The target was a DUF2147 domain-containing protein.

Target sequence: MRRTALTLAALALTAAPALADPSHGLWKTQPDDNGNFGHVQMQTCSNGRICGGLVAAFGPNGQPVPSDNIGRAIVWDMVPGTNGRYADGKVYAPDRDKTYSAKMDLRGDRLGVSGCVFGICRESVWTRAR

Starting antibody Fv: VH: QVQLQESGPGLVKPSETLSLTCTVSGYSLTGFVNWNWIRQPFGKGLEWMGYIGYAEETNFNPSLKNRVTISRDTSKNQFSLKLSSVTAADTAVYYCARHHRAKKDVYWGQGTTVTVSS VL: DIQMTQSPSSLSASVGDRVTITCRASQDINNKLNWYQQKPGKAPKLLIYYADNLQSGVPSRFSGSGSGTDYTFTISSLQPEDIATYFCQQLKEYPLTFGGGTKLEIK

Structure prediction before any mutation:
């Protein structure tokens, strides 16, 4: 059976999300300063908010790499708003080992994910990984 | 408790395809983990063969990638190994395995012996 | 590919002895190294993860240390049930690679 609090995987046997959110799916993160990136699966979590967990990690040449962050929540607690905006969430940056307040802006196949400290935000742009 | 169990023929003729299945209980194959095959030829060390991941992405040991296929069947909670064009050098114990991030555990199956012989 | 050189290949020791096994990686693996125990006819069992972390349920006589390219596995006081083959494995990059193993026997 599925576990609480850590349920960034699937909610228990939900037959279908009653409403799929446009942010759902597999996203390629923007490469960090060392060229490392990941694939994040975005979905609706048990509290009805949007979350995303890391499912694969890649080095600067696009080669897969082992990572103990696979399965870890990268984005969580995102509240869907209007016009493709999401607010009040959190984002974890593995390259910095830090969690930030977060918001998102979805436009087609681009997802702007912003981490904020003291109201100053930095956006990274994720693309659909197909 | 997560458990992995290998199954398949114990004897395979040279040049044929070795086919094994790993049945997983206590955890869904659609979890955010990589599902591995590892083998141990008799008198030799362990060799990582490859994995299948959440998005069905595969990654194979370059020494074997032309002969290895890994697939999954989520309806049966099983993932499978095919190794083509086998020779006596492919005689080994074959293990399926998973690395569980939260507990830093490596879950191994019991292993199944496959002999390649006429 | 990262080659793992494990030594010795076999070792014979008495109950109560300190046993030391080493693995050297062909390049820096940043402590991403596991140690396994394998008894005859059984799957490997994880003892130490990421160089020096003792896995839950593993007796404290087992330990690991090292950094960079050089790693050491120690049994502080050998027990009869420790007869096994021991392997290291690097998890820094694919393909994942293993040391050649150390067969440990009791005198």

All structures and effects described here came from computational prediction and assessment of the binding interface, not from measurement.

## Heavy Y51R

The first mutant changed Y to R at position 51 of the heavy chain, in CDR-H2 (numbering is sequential along each chain). In the starting design, which served as the parent, this tyrosine only grazed target P64.

Predicted affinity decreased sharply, and the mutation was dropped. The mutant could not be placed reliably on the target. Such a large effect from so light a contact suggested that the tyrosine might support the antibody's own binding surface.

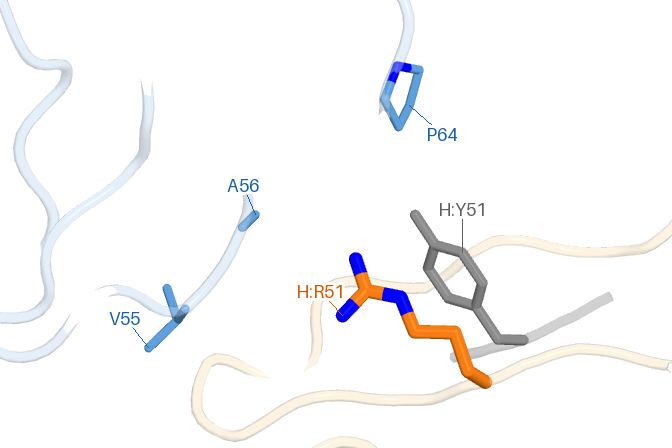
Heavy Y51R near target V55, A56 and P64, with the old side chain in gray, the new one in orange and target residues in blue. The close-ups each come from a single predicted structure, whose polar contacts are dashed; some don't hold up in repeat predictions, and the text doesn't count them.

## Light Y94R

In CDR-L3, the light chain was mutated from Y to R at position 94. The parent's ring lay against target P64, V65 and P66.

The result was a large decrease in predicted affinity, so the tyrosine stayed. No dependable binding arrangement emerged. A proline-valine-proline stretch offers a largely nonpolar surface, which probably suited a broad aromatic ring better than a flexible, charged side chain.

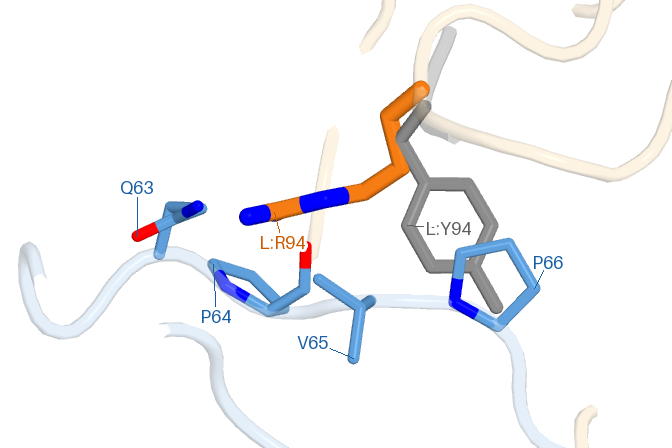
Light Y94R laid onto the parent's pose, with target Q63, P64, V65 and P66.

## Light E93S

This mutant changed E to S at position 93 of the light chain, where the CDR-L3 glutamate just brushed target P66.

Predicted affinity was essentially unchanged, and the parent was retained. Serine touched P66 just as lightly. Elsewhere, heavy H100 gained a hydrogen bond to the backbone of target I70, light Y50 gained one to target D68, and heavy R101 no longer sat near the like charge of target R72. These changes looked favorable but brought no net benefit.

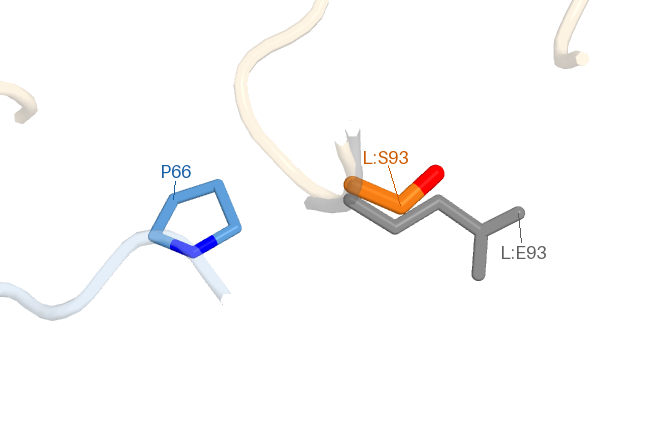
Light E93S beside target P66.

## Heavy Y51Q

The heavy chain was changed from Y to Q at position 51, replacing the ring that skimmed target P64 with a neutral amide.

Predicted affinity fell steeply, and the mutant was set aside. Its position on the target was uncertain. Since glutamine is uncharged, arginine's charge could not be the whole problem at this site, and loss of the tyrosine's shape seemed a likelier common cause.

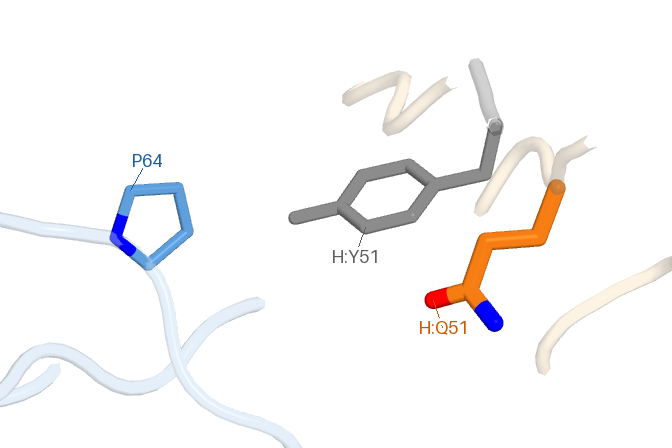
Heavy Y51Q beside target P64.

## Heavy F32H

In CDR-H1, the mutation was F to H at position 32 of the heavy chain. The phenylalanine nestled against target L8, Q41, G53, V55 and G71.

A large decrease in predicted affinity followed, and phenylalanine was kept. The mutant gave no trustworthy complex to inspect. Glycines leave backbone exposed for a flat ring to rest on, and valine adds hydrophobic surface, so the smaller, more polar histidine probably matched this patch poorly.

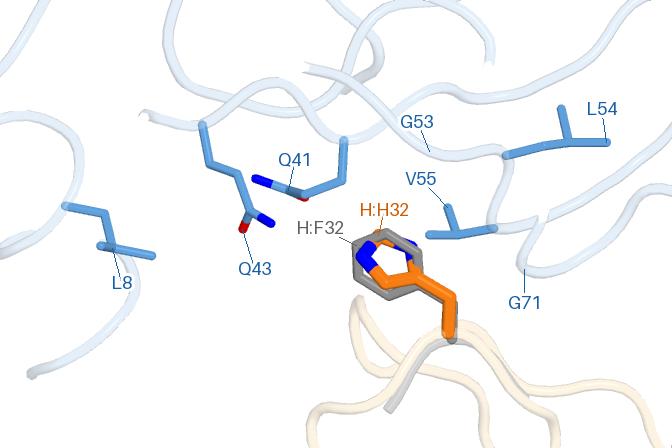
Heavy F32H among target L8, Q41, Q43, G53, L54, V55 and G71.

## Light Y94H

Changing Y to H at position 94 of the light chain substituted a different ring for the one covering target P64, V65 and P66.

Predicted affinity decreased greatly, leaving the parent in place. The binding geometry could not be established with confidence. Aromatic character alone was apparently insufficient, perhaps because histidine was too small and polar to cover this stretch.

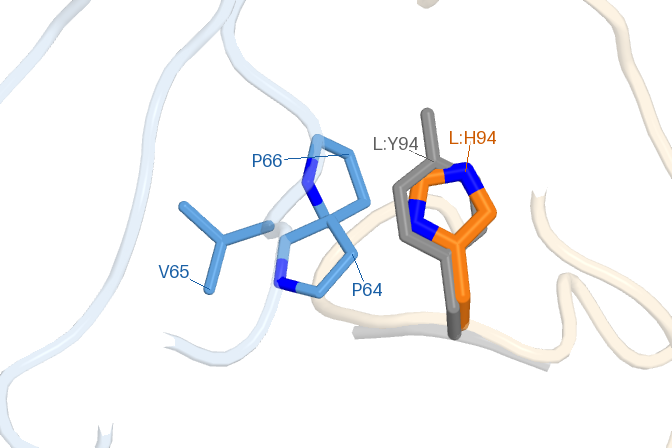
Light Y94H superimposed on the parent's pose, with target P64, V65 and P66.

## Heavy Y54R

This mutant carried Y to R at position 54 of the heavy chain. The CDR-H2 tyrosine rested on target Q41 and V55, both also contacted by heavy F32.

The mutation caused a steep decrease in predicted affinity and was discarded. No reliable placement was found. Heavy Y54 and F32 probably covered the target's strand surface together, and a charged group would be costly to bury against V55.

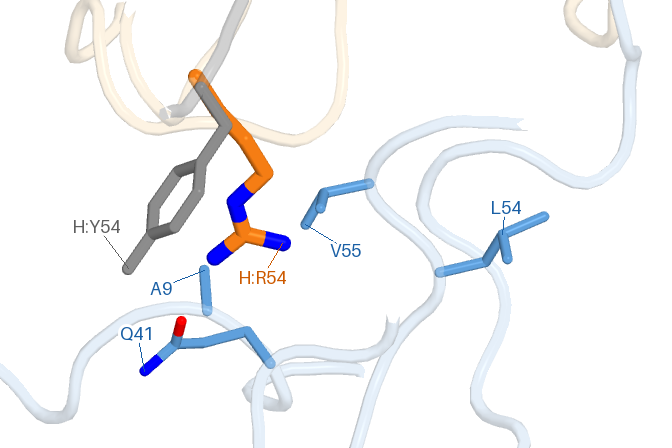
Heavy Y54R laid onto the parent's pose, with target A9, Q41, L54 and V55.

## Heavy Y51V

A change of Y to V at position 51 of the heavy chain put a small hydrophobic residue where tyrosine had lightly touched target P64.

Predicted affinity decreased sharply, and the parent stood. Valine made no consistent contact with the target. Heavy E57 now leaned on target P64, heavy N59 hydrogen-bonded to that proline's backbone, and light K32 formed a salt bridge with target D68. Removing the ring may have let the interface settle differently, and the added contacts did not compensate.

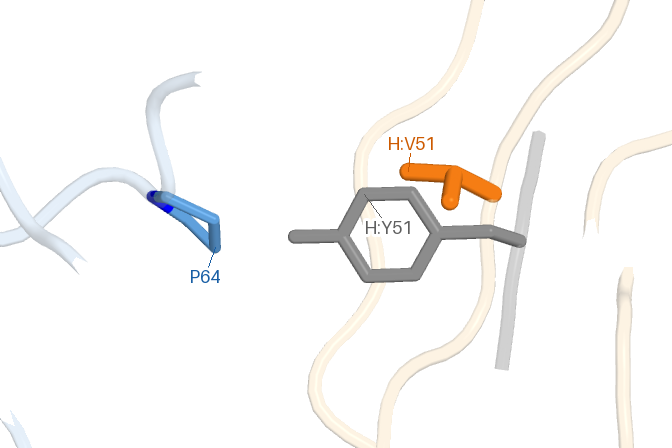
Heavy Y51V beside target P64.

## Heavy A55I

In CDR-H2, the heavy chain was mutated from A to I at position 55. The alanine made only glancing contact with target L26.

Predicted affinity decreased, so alanine remained. Isoleucine did pack against L26, but heavy F32 lost its contact with target G71. The extra bulk may have gained local packing at the cost of nudging the neighboring loop out of position.

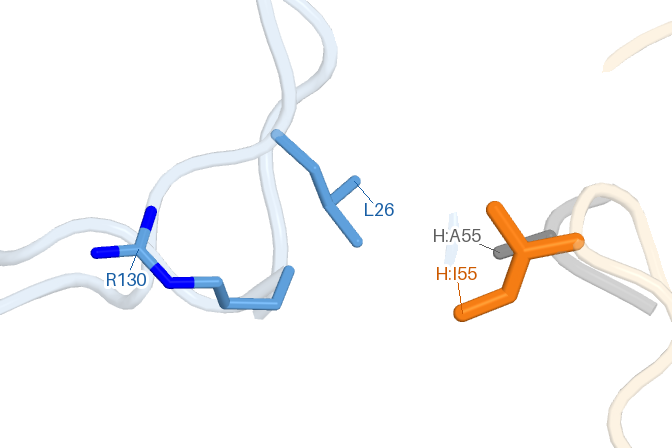
Heavy A55I with target L26 and R130.

## Heavy Y51W

The mutation Y to W at position 51 of the heavy chain enlarged the aromatic side chain at the fringe of target P64.

There was a large decrease in predicted affinity, and tryptophan was rejected. The model gave no convincing bound arrangement. With charged, polar, small hydrophobic and larger aromatic replacements all disfavored, the site seemed to need tyrosine's particular fit, although its faint target contact did not explain why.

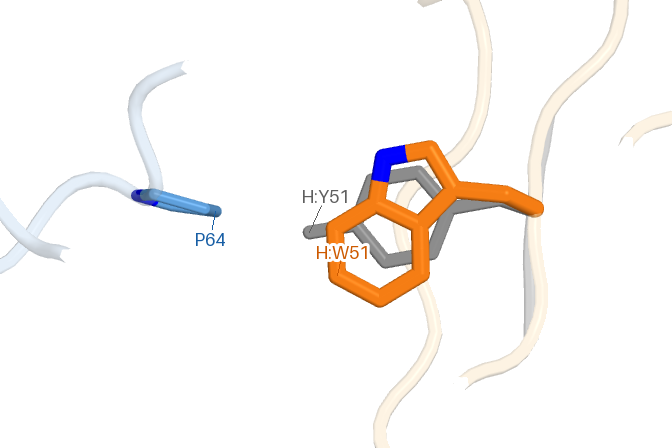
Heavy Y51W overlaid on the parent's pose, with target P64.

## Heavy V33A

This mutant changed V to A at position 33 of the heavy chain, trimming a CDR-H1 residue that grazed target I70.

Predicted affinity dropped substantially, and valine was retained. Alanine brushed target G71 instead. Light Y50 gained a hydrogen bond to target D68, while heavy F32 lost its packing against target Q41. The branched valine may have helped to hold the adjacent phenylalanine in place.

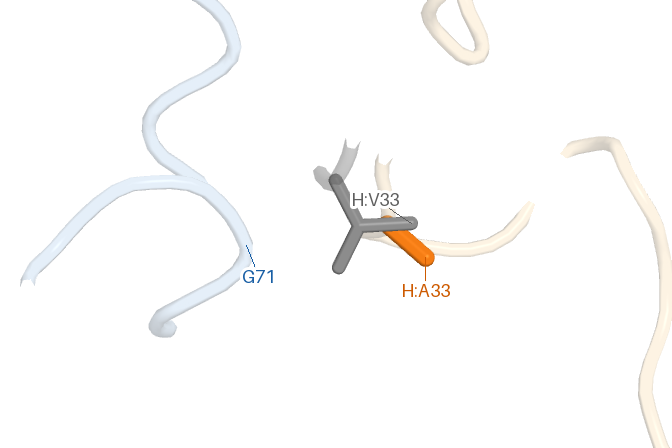
Heavy V33A near target G71, with the parent laid onto the mutant's pose.

## Light K92Y

In CDR-L3, the light chain was changed from K to Y at position 92. The lysine had only marginal contact with target P66.

Predicted affinity increased, and this mutant became the parent. Tyrosine itself still hardly reached P66, but other contacts shifted. Heavy N59 packed against target P64, while heavy R101 packed against target P66, hydrogen-bonded to the backbone of target S67 and was no longer close to target R72. Heavy F32 lost contact with target G71.

The benefit was probably indirect, arising from a better fit of the heavy chain along the target loop. Relief of charge repulsion was unlikely to be the whole reason, since light E93S had also separated the two arginines without a gain.

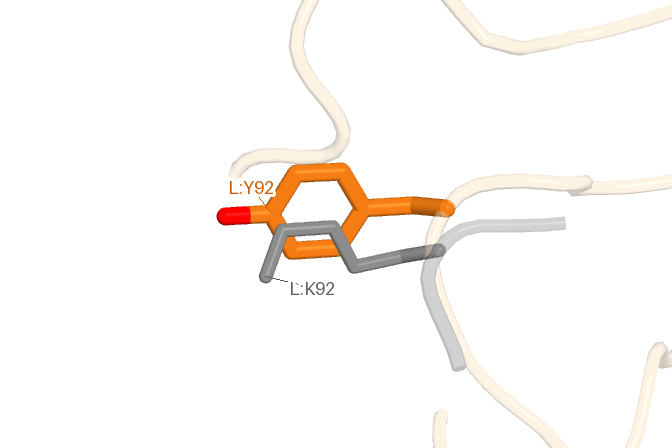
Light K92Y, with no target residue close enough to be drawn.

## Heavy R101Q

On the parent carrying light Y92, the heavy chain was mutated from R to Q at position 101, in CDR-H3. The arginine lay against target P66, S67, D68 and I70, with a hydrogen bond to the S67 backbone and a salt bridge to D68.

The result was an increase in predicted affinity, and the double mutant became the parent. Glutamine kept the hydrogen bond and the packing against S67 and I70. The P66 and D68 contacts disappeared, including the salt bridge, as did a backbone hydrogen bond between heavy A102 and target D68.

A shorter, neutral side chain may have fitted more comfortably against a loop bearing positive R72 as well as negative D68. Exposed salt bridges often contribute little, because both partners must give up favorable interactions with water.

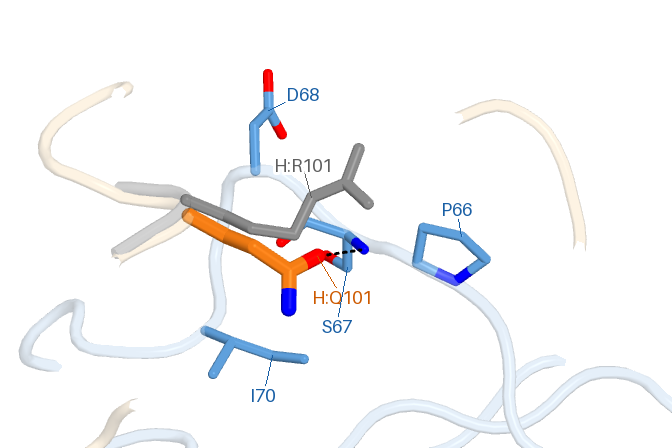
Heavy R101Q with target P66, S67, D68 and I70.

## Light Y94F

With light Y92 and heavy Q101 in place, Y to F at position 94 of the light chain removed the hydroxyl from the ring lying on target P64, V65 and P66.

Predicted affinity decreased, and the mutation was not carried forward. Phenylalanine packed against the same residues, so the contacts did not explain the loss. Alongside the arginine and histidine mutants, this suggested that the six-membered ring provided much of the fit and the hydroxyl added something further.

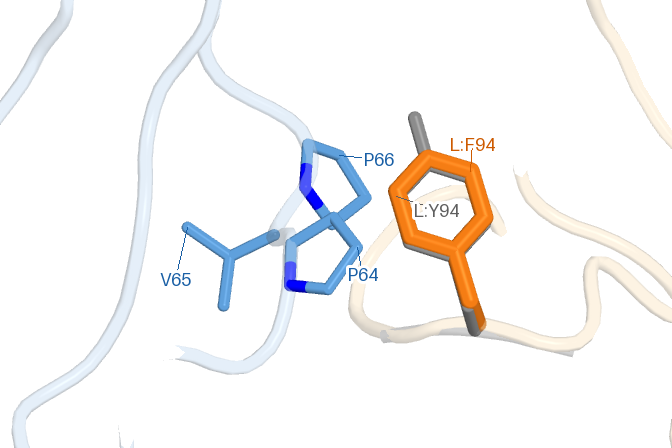
Light Y94F against target P64, V65 and P66.

## Heavy A55G

This mutant changed A to G at position 55 of the heavy chain. In the current parent, the alanine's backbone hydrogen-bonded to target R130.

Predicted affinity decreased steeply, and the parent was kept. Glycine had no persistent contact with the target. Although it can make the same backbone bond, its flexibility may have loosened CDR-H2. Given the isoleucine result, alanine appeared to balance compactness with restraint of the loop.

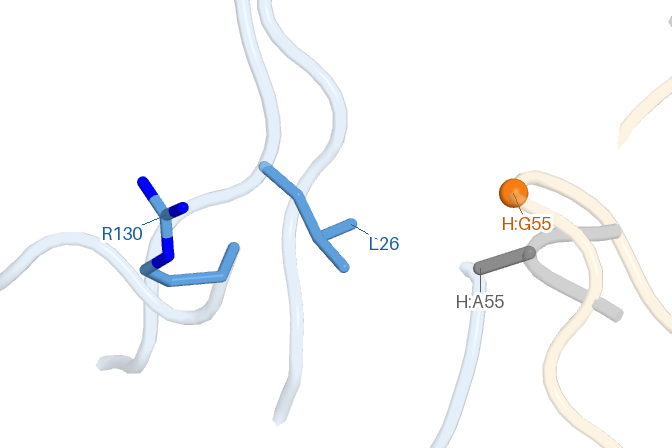
Heavy A55G with target L26 and R130.

## Heavy G31K

In CDR-H1, the mutation was G to K at position 31 of the heavy chain, where glycine made no consistent target contact.

A large decrease in predicted affinity ruled out this mutant. Lysine found no stable partner either. Meanwhile, heavy Q101 lost its hydrogen bond to target S67 and its packing against target I70, and heavy A102 lost a backbone hydrogen bond with I70. Adding a long, charged side chain may have reshaped CDR-H1 or shifted the antibody, disturbing CDR-H3.

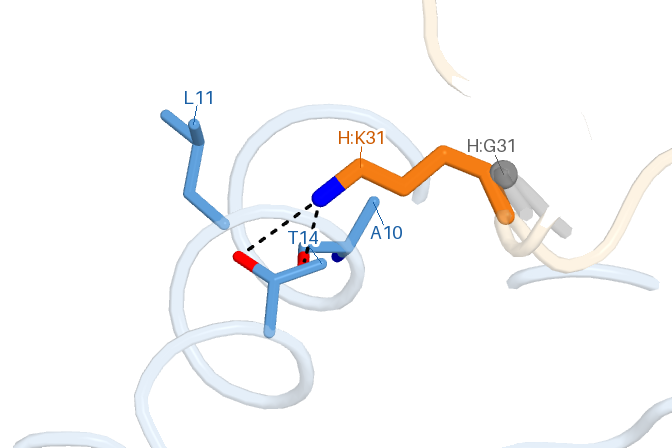
Heavy G31K near target A10, L11 and T14, with the parent laid onto the mutant's pose.

## The resulting design

The best design combined K to Y at position 92 of the light chain with R to Q at position 101 of the heavy chain. Its predicted affinity was far higher than that of the starting antibody, and its interface was modelled with confidence.

Final sequence: VH: QVQLQESGPGLVKPSETLSLTCTVSGYSLTGFVNWNWIRQPFGKGLEWMGYIGYAEETNFNPSLKNRVTISRDTSKNQFSLKLSSVTAADTAVYYCARHHQAKKDVYWGQGTTVTVSS VL: DIQMTQSPSSLSASVGDRVTITCRASQDINNKLNWYQQKPGKAPKLLIYYADNLQSGVPSRFSGSGSGTDYTFTISSLQPEDIATYFCQQLYEYPLTFGGGTKLEIK

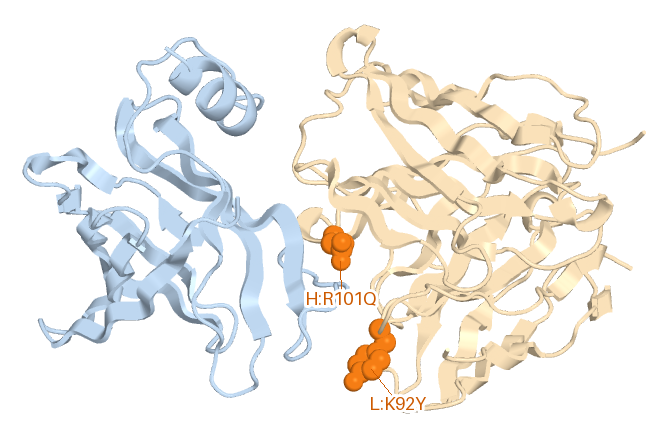
The whole final complex, with the target in pale blue, the antibody in pale orange and the side chains that differ from the start as orange spheres.

On the target's strands, the predictions favored aromatic cover: heavy F32 over Q41, G53, V55 and the nearby loop residue G71, and heavy Y54 over Q41 and V55. Target P64, V65 and P66 were best served by tyrosine at light position 94, with heavy N59 also contacting P64.

Further along that loop, they favored neutral glutamine at heavy position 101, hydrogen-bonded to the backbone of target S67, while heavy A102 paired backbone to backbone with target I70. Light K32 supplied a salt bridge to target D68, and light Y50 packed against the same residue. At heavy position 55, a compact alanine suited the backbone bond to target R130.

The predictions argued against replacing the contacting aromatic rings with charged or smaller polar side chains, and against enlarging or removing the side chain of heavy A55. They also cautioned against treating residues with little target contact as free to change. Tyrosine was preferred to lysine at light position 92, and heavy G31, V33 and Y51 were best left alone, probably because they positioned the residues that carried the interface.